User: The target is a YdaS family helix-turn-helix protein from Terasakiella.

Target sequence: MNDHLKEQAQQALKKALEPRGMKAAVSRAVGITIAAVSKWPVCPDEHVATVENVTGVSRQVLRPDLAEIFGKPPSAAE

Starting antibody Fv: VH: EVKLEESGGGLVQPGGSMKLSCAASGFTFNSHIMDWVRQSPEKGLEWVAEILNPKNPKAIHYAESVKGRFTVSRDDSKSSVYLQMNSLRAEDTGIYYCSGPDFEYWGQGTLVTVSA VL: QVVLTQSPGIMSASPGEKVTITCSASSSVDEIYWFQQKPGTSPKLWIYSTSNLESGVPARFRGSGSGTSYSLTISRMEAEDAATYYCQQGGASPLTFGGGTKLEIK

This is the structural model for those sequences.
Amino acid sequence: MNDHLKEQAQQALKKALEPRGMKAAVSRAVGITIAAVSKWPVCPDEHVATVENVTGVSRQVLRPDLAEIFGKPPSAAE
Amino acid sequence: EVKLEESGGGLVQPGGSMKLSCAASGFTFNSHIMDWVRQSPEKGLEWVAEILNPKNPKAIHYAESVKGRFTVSRDDSKSSVYLQMNSLRAEDTGIYYCSGPDFEYWGQGTLVTVSA
Amino acid sequence: QVVLTQSPGIMSASPGEKVTITCSASSSVDEIYWFQQKPGTSPKLWIYSTSNLESGVPARFRGSGSGTSYSLTISRMEAEDAATYYCQQGGASPLTFGGGTKLEIK
């Protein structure tokens, strides 16, 4: 992973989880602990769709390093 | 500053339907989690439903006791959350609050009474 | 689902007494929220994420705990602290509340 894209992915996740209660909402949706969510360095590949659905932050923003695989983001979060 | 106001409660017969509304003001609504919680003397506080994204049914969760009967929705252009309640039962009686984000703010509640 | 059991159900405290209200979870949770409710009003968020006081909450309140055992403590009871307190967990689906602890002033 490009260091610049890794930093973008880290910052995107930090901002996505910043609203109070968002870590808990992601924790419920993924089925892991809030502590586990808090330790993610970037949004995990297997949880990107779920985190997008819960937070409203697009998968392309959460993981810019994977943008070719995802294609263009939808016009509304799904 | 931040206000949540529930409306639409009242008396309804078992098996009936009712739609509750929650109007929000004083914060940016469209990216926040909103919840419905009800309160009764018998069961205390009971979580009912939460909604994150009006276009994604996977971003909507329900308590088991209301699944299939209640539908939560939101209209971000009106800063509003709704609870459609169908097939109402006596045990659905209570004060219904909307709350959010993350239970930070609560409305005054609207009373729903389900009685023959 | 995670069942939250509060203890005691009802208690009285004199002004200046230390008050401790407990919340036990049937399985481990990461954090607990506490709500205060006075008669005729809606619940108010009081303590979030176990130990953080909501804005406007007096410093005499403290939240603590981990795993299955959590508490709300008032270092010195004041008359205005008389209310019902509820714990709540949101780390596991479905979200659940405790049955409440009614705290009365003597």

Advisor: All structures and binding outcomes here are computed predictions, not assay measurements.

User: Numbering each chain sequentially, what do VH L52I and N56Y do?

Advisor: The mutant is expected to be a stronger binder and becomes the best design so far. In CDR-H2, Ile52 rests against target Val54, as leucine did. Tyr56 gives up asparagine's hydrogen bond to target Asn53 and only grazes that residue, so the contacts do not explain the gain.

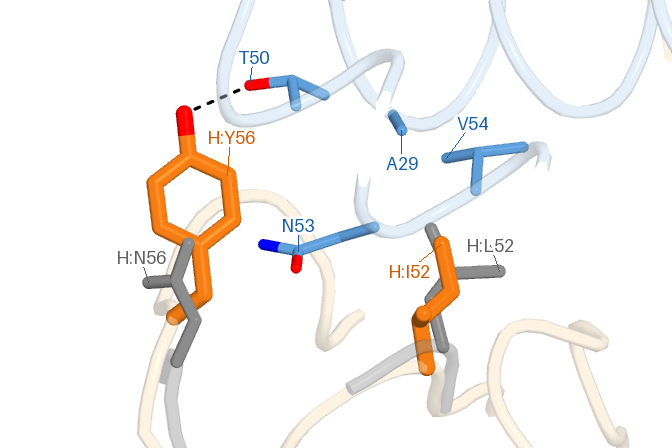
VH L52I and N56Y near target Asn53 and Val54, with the old binder overlaid on the new pose, old side chains gray, new ones orange and target residues blue. These views use one predicted model apiece and draw its polar contacts as dashes; the text counts only contacts that most of the models share.

User: What about VL Y48F with G91L?

Advisor: The predicted effect is negative, so neither is kept. Framework Phe48 lies against target Arg20, as tyrosine did. Leu91 in CDR-L3 retains the backbone hydrogen bond to target Ser27 and adds contact with target Thr33. The missing hydroxyl or the loss of glycine's flexibility may matter, but no lost contact accounts for the result.

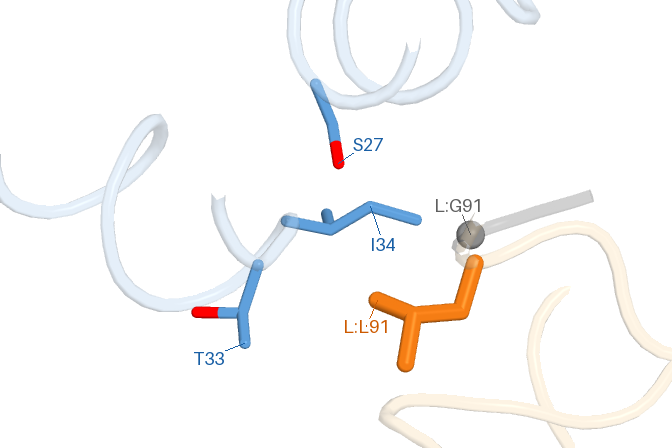
VL G91L beside target Ser27, Thr33 and Ile34.

User: How does VH D102G fare with VL G90I and A92S?

Advisor: This set is predicted to be advantageous and is carried forward. In CDR-L3, Ile90 keeps the backbone hydrogen bond to target Arg28 and adds a hydrophobic contact with target Ala24, while Ser92 just reaches Arg28. In CDR-H3, Gly102 gives up aspartate's contact with target Gly21 and only brushes target Arg20. VL Gly91 loses its bond to target Ser27. The new packing may outweigh these losses, though no single mutation can be credited.

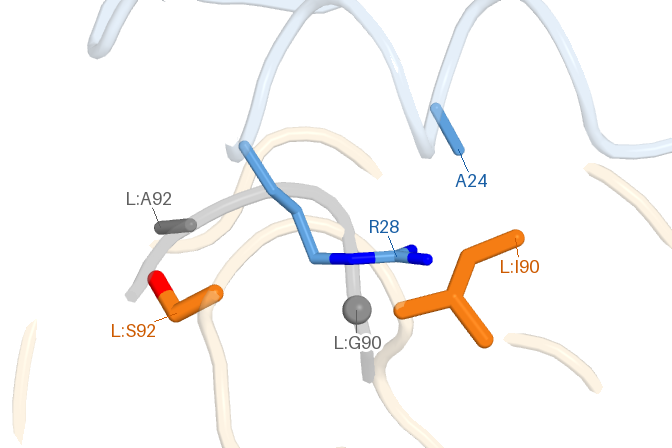
VL G90I and A92S near target Ala24 and Arg28.

User: And VL D30E with S93L?

Advisor: By the model, this mutant is more likely to bind, and both mutations stay. Like aspartate, Glu30 in CDR-L1 contacts target Thr33 and Ile34 and hydrogen-bonds to the backbone of target Ile34 and Ala35. A carboxylate suits backbone NH groups. Leu93 settles against target Arg28, which serine hardly reached, and may help by covering the nonpolar stem of that side chain.

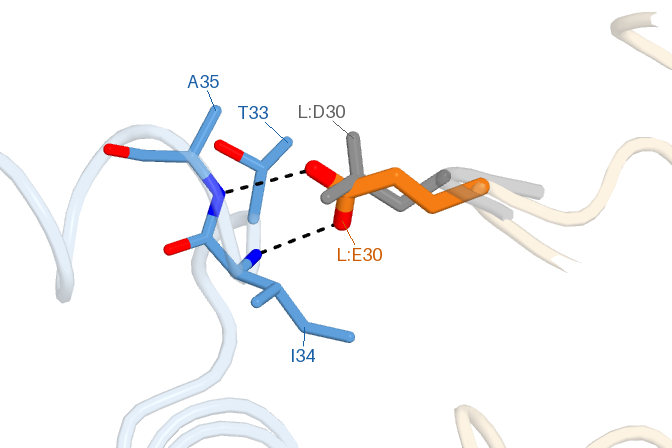
VL D30E at target Thr33, Ile34 and Ala35.

User: What happens with VH I33L and G102D?

Advisor: The pair is predicted to be very damaging and is dropped. Ile33 in CDR-H1 sits against target Gly21 and Met22, whereas leucine only skims target Gly21, Ala25 and Arg28. Asp102 presses against target Arg20 and Gly21, while VL Leu45 loses Arg20 and VL Ile90 loses target Ala24. Altered branching at 33 and added bulk at 102 could each disturb the fit.

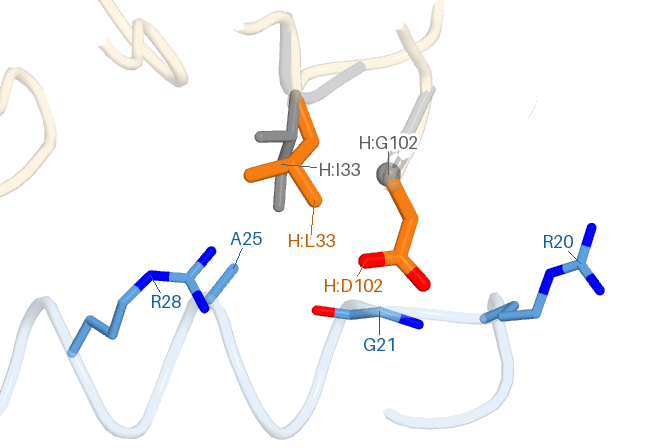
VH I33L and G102D near target Arg20, Gly21, Ala25 and Arg28, with the old binder overlaid on the new pose.

User: What of VH Y56H, A59Y and E104D with VL L93Q?

Advisor: A weaker binder is expected, so the best design so far stands. In that design VH Tyr56 now lies against target Glu52 and Asn53, but histidine makes no lasting contact. VH Ile52 also loses target Met22. These losses may outweigh the new packing of Tyr59 against target Asn53 and Val54 and the contacts gained by VH Asn53 and VL Tyr48. Asp104 preserves the salt bridge to target Arg20, and Gln93 still meets target Arg28.

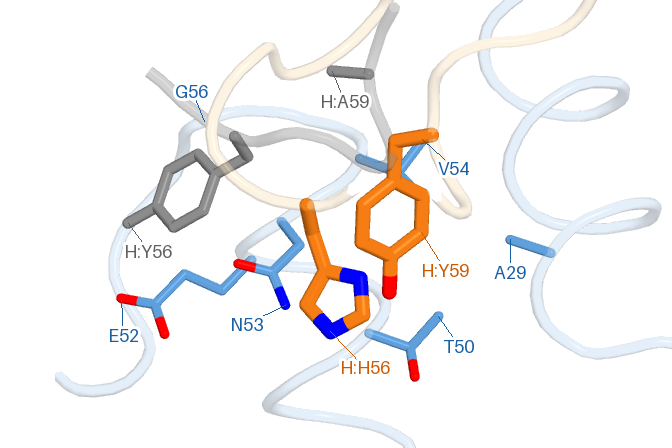
VH A59Y and Y56H near target Glu52, Asn53 and Val54.

User: How about VH S31K, P54E and K58A with VL L95I?

Advisor: The predicted effect is positive, and all four enter the best design so far. The mutated residues do little directly. Lys31 grazes target Pro19 and Met22, Glu54 has no stable contact, Ala58 loosens lysine's contact with target Asn53, and Ile95 stays marginal at target Arg28.

Nearby, however, VH Asn53 gains a hydrogen bond to the backbone of target Asn53 and contact with target Gly56, and VH Lys55 bonds to the Gly56 backbone. This suggests that CDR-H2 sits better against the end of the target helix.

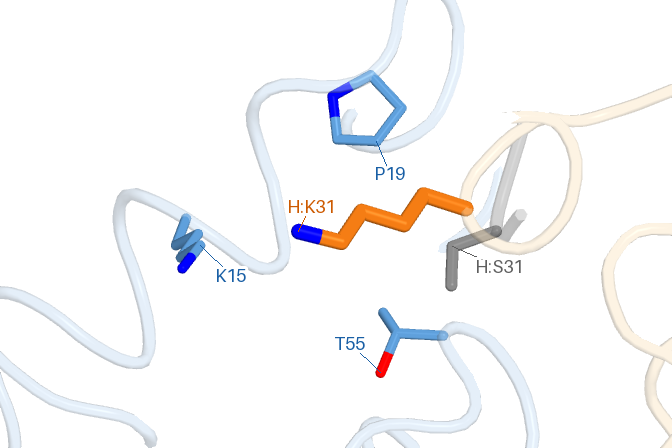
VH S31K near target Lys15, Pro19 and Thr55.

User: What do VH Y56N and G102N do alongside VL L93S?

Advisor: They make binding much less likely, by the model, and are discarded. Tyr56 by now hydrogen-bonds to target Glu52 and covers target Glu52, Asn53 and Gly56. The smaller asparagine engages only target Asn53, albeit with hydrogen bonds. VH Asn53 loses its hold on that stretch, and VH His32 loses target Pro19. Asn102 contacts target Arg20 and Gly21, while Ser93 still reaches target Arg28. Minor gains at VH Ala58 and VL Ile95 apparently cannot compensate.

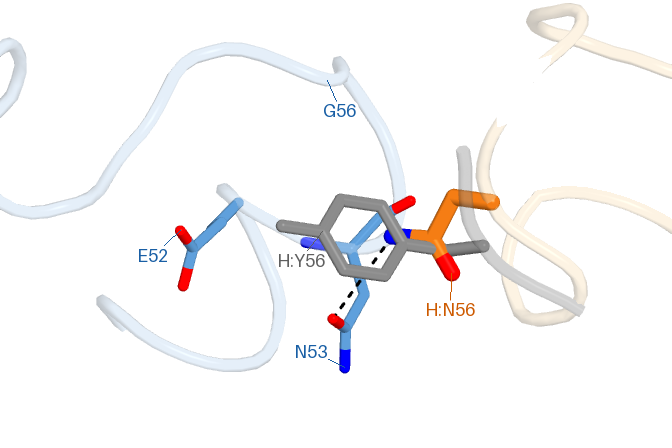
VH Y56N beside target Glu52, Asn53 and Gly56.

User: What is the outcome for VL Y48R with E54Q?

Advisor: These mutations are predicted to be damaging and are not kept. Arg48 replaces an aromatic ring against target Arg20 with a like charge, and neutral Gln54 in CDR-L2 loses glutamate's salt bridge to it. VL Leu45 also loses contact there. Both mutations plausibly make the site less welcoming to a positive side chain.

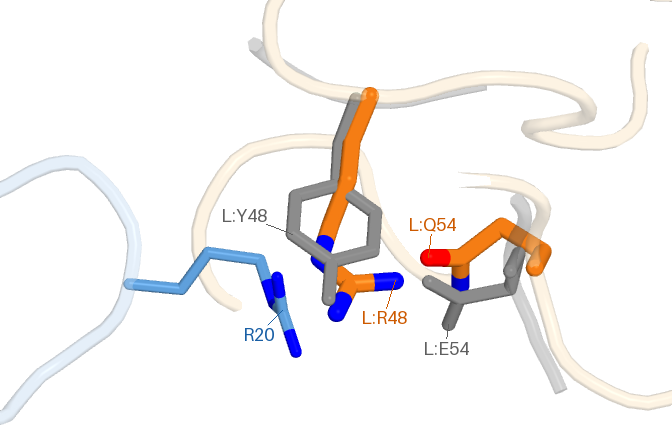
VL Y48R and E54Q around target Arg20.

User: And VL Y48R, E54D, I90L and L93V together?

Advisor: This mutant is expected to be a much weaker binder and is set aside. Arg48 again puts a positive charge by target Arg20. Asp54 is acidic but makes no lasting contact, perhaps because it is too short. Leu90 keeps the backbone bond to target Arg28 but loses target Ala24, and Val93 scarcely reaches Arg28. VL Leu45 also loses Arg20, and CDR-H2 lets go of target Gly56.

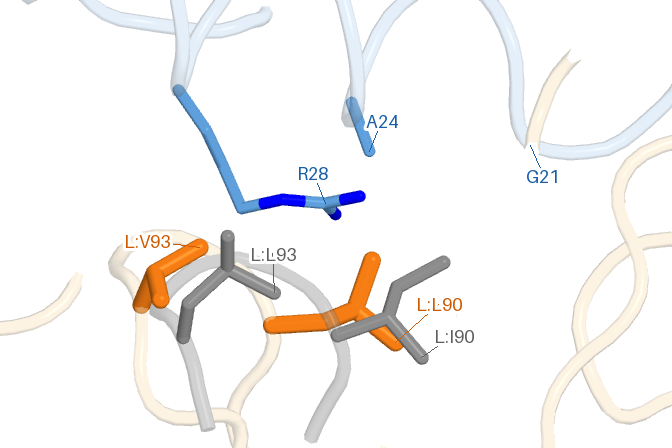
VL I90L and L93V near target Gly21, Ala24 and Arg28.

User: What does VH G102R do with VL I90N?

Advisor: The predicted effect is strongly negative, so both are dropped. Arg102 lies against target Arg20 and Gly21 and brings a like charge near target Arg28. VL Leu45 and Tyr48 lose Arg20, and VH Asn53 loses target Gly56. Polar Asn90 retains the backbone bond to Arg28 but not the contact with target Ala24. Repulsion and lost packing may both contribute.

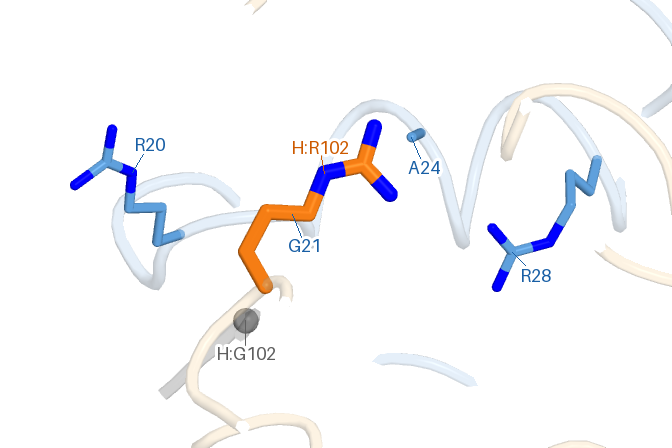
VH G102R among target Arg20, Gly21, Ala24 and Arg28.

User: How do VL E31R and E54Y compare?

Advisor: By the model, the mutant is far less likely to bind, and it is not retained. Arg31 touches target Ile34 as glutamate did, but Tyr54 cannot form the salt bridge to target Arg20, and VL Tyr48 loses that arginine too. Removing two acids and adding a base probably suits this arginine-bearing surface poorly.

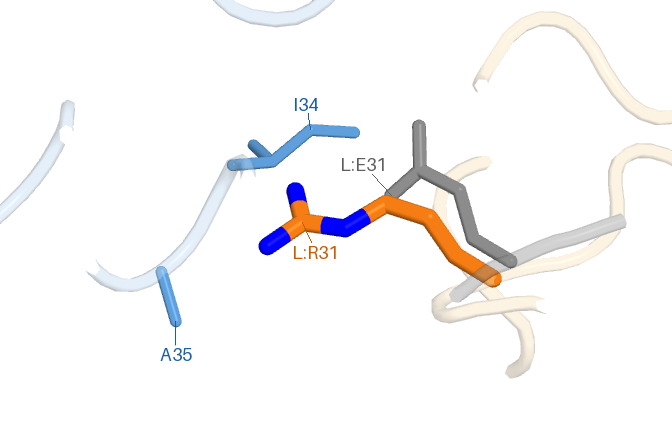
VL E31R near target Ile34 and Ala35.

User: What about VH G102L with VL E30W?

Advisor: A much weaker binder is expected, leaving the best design so far unchanged. Trp30 contacts target Ile34 and Ala35 but lacks glutamate's hydrogen bonds to their backbone, and VL Glu31 loses Ile34. Leu102 moves against target Arg20 and Gly21, while VL Leu45 loses Arg20. Hydrophobic bulk seems a poor substitute for the original arrangement.

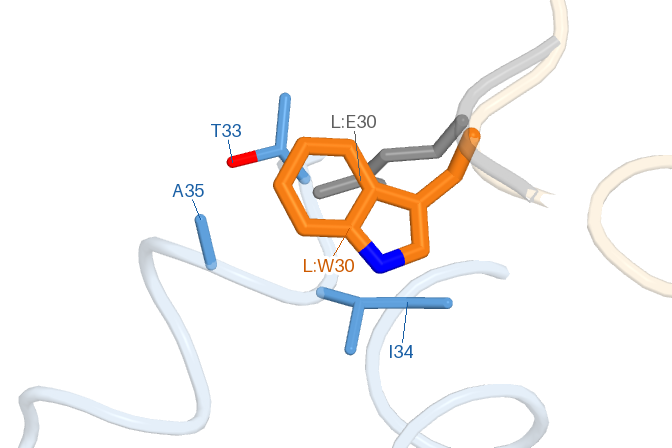
VL E30W at target Thr33, Ile34 and Ala35.

User: And VH I33V with VL L93W?

Advisor: This combination is predicted to be highly damaging and is dropped. Val33 keeps isoleucine's contacts with target Gly21 and Met22. Trp93 extends from target Arg28 to Ala29, and VH Ile52 gains target Ala25. Yet CDR-H2 loses target Gly56 and VL Leu45 loses target Arg20, so the size changes may shift the binder at the expense of distant contacts.

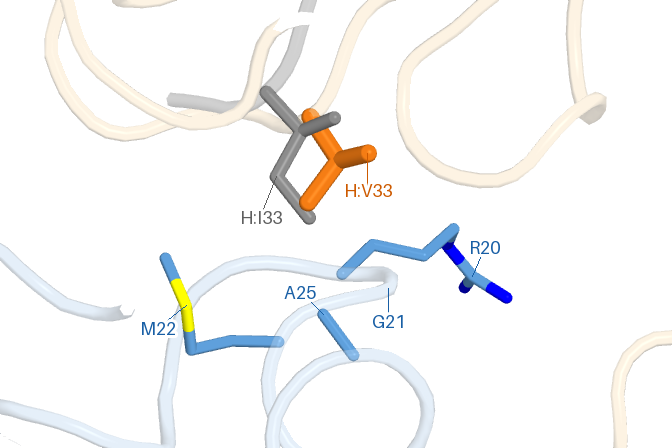
VH I33V near target Arg20, Gly21, Met22 and Ala25.

User: What comes of VH G102Y and VL G91E?

Advisor: Their predicted effect is negative, and neither stays. Tyr102 contacts target Arg20 and Gly21 and hydrogen-bonds to target Arg28, while Glu91, like glycine, hardly meets Arg28. VH Asn53 loses its links to target Asn53 and Gly56, and VL Leu45 loses Arg20. Bulk at 102 may again cost contacts elsewhere, though it is never tested alone.

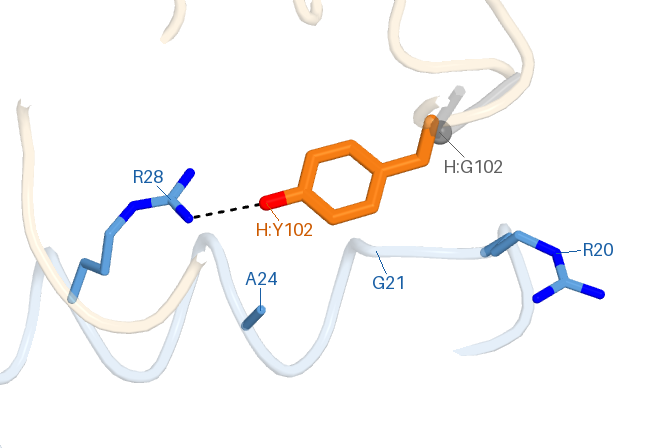
VH G102Y among target Arg20, Gly21, Ala24 and Arg28.

User: How does VH N30S with P101V fare?

Advisor: This mutant is expected to be a stronger binder and becomes the best design so far. Position 30 in CDR-H1 makes no stable target contact either way, and Val101 in CDR-H3 only brushes target Arg20, as proline did. The contacts leave the gain unexplained, although replacing proline could relax the loop.

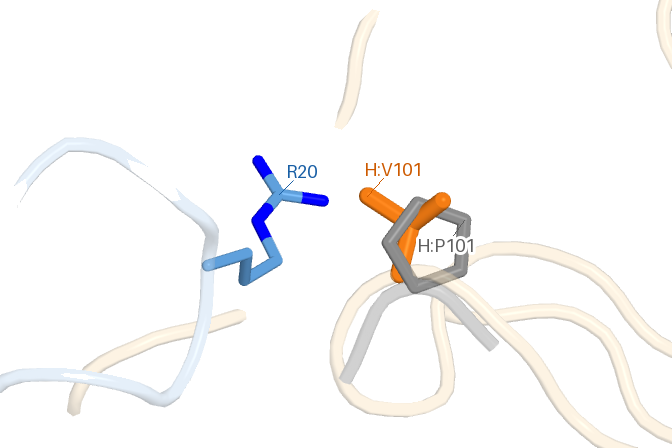
VH P101V near target Arg20.

User: What about VH V101Y with VL E30P and Y48E?

Advisor: Binding is much less likely, by the model, so these are not kept. Tyr101 contacts target Arg20 and Glu48 forms a salt bridge with it, but VH Glu104 and VL Leu45 lose their packing there. Pro30 touches only target Ile34 and cannot supply glutamate's hydrogen bonds to the target backbone, and VL Glu31 loses Ile34. The new contacts apparently do not repay those losses.

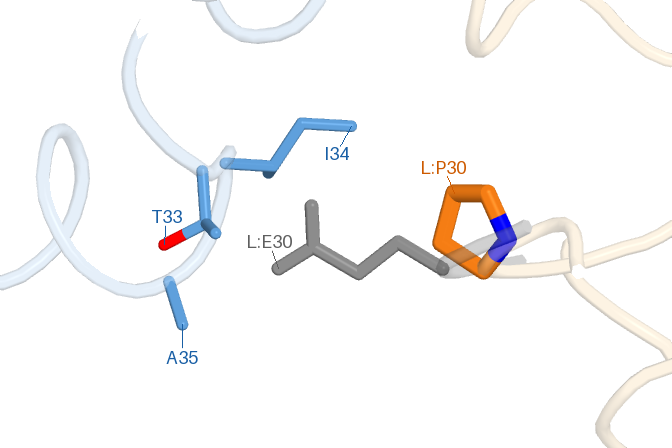
VL E30P at target Thr33, Ile34 and Ala35.

User: Which design is best overall?

Advisor: It is the mutant that adds VH N30S and P101V to the mutations kept earlier. It is predicted to be a much stronger binder than the start, with a confidently modelled interface.

Final sequences: VH: EVKLEESGGGLVQPGGSMKLSCAASGFTFSKHIMDWVRQSPEKGLEWVAEIINEKYPAAIHYAESVKGRFTVSRDDSKSSVYLQMNSLRAEDTGIYYCSGVGFEYWGQGTLVTVSA VL: QVVLTQSPGIMSASPGEKVTITCSASSSVEEIYWFQQKPGTSPKLWIYSTSNLESGVPARFRGSGSGTSYSLTISRMEAEDAATYYCQQIGSLPITFGGGTKLEIK

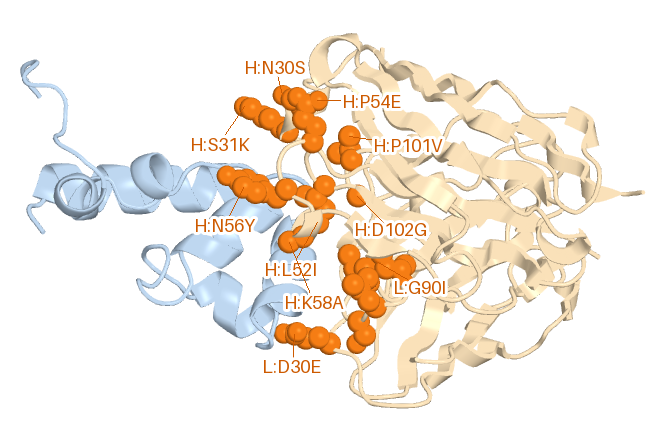
The final complex, with the target pale blue, the binder pale orange and side chains that differ from the start as orange spheres.

User: What does this target want from a binder?

Advisor: The predictions favor acids and close packing around its two interface arginines. Target Arg20 takes salt bridges from VH Glu104 and VL Glu54 and lies against VL Leu45 and Tyr48. Target Arg28 pairs with VH Glu50, bonds to the backbone of VL Ile90 and rests against VL Leu93.

Elsewhere they favor isoleucines at VH 33, VH 52 and VL 90, which between them cover target Gly21, Met22, Ala24 and Val54. VL 30 suits a carboxylate for the backbone of target Ile34 and Ala35. VH Tyr56 spans target Glu52, Asn53 and Gly56, with VH Asn53 and Lys55 bonding to the nearby target backbone.

They disfavor positive charges near the arginines, losing VL Glu54 or the acid at VL 30, and anything larger than glycine at VH 102. Since every mutant combines mutations, these preferences are inferred from patterns rather than isolated effects.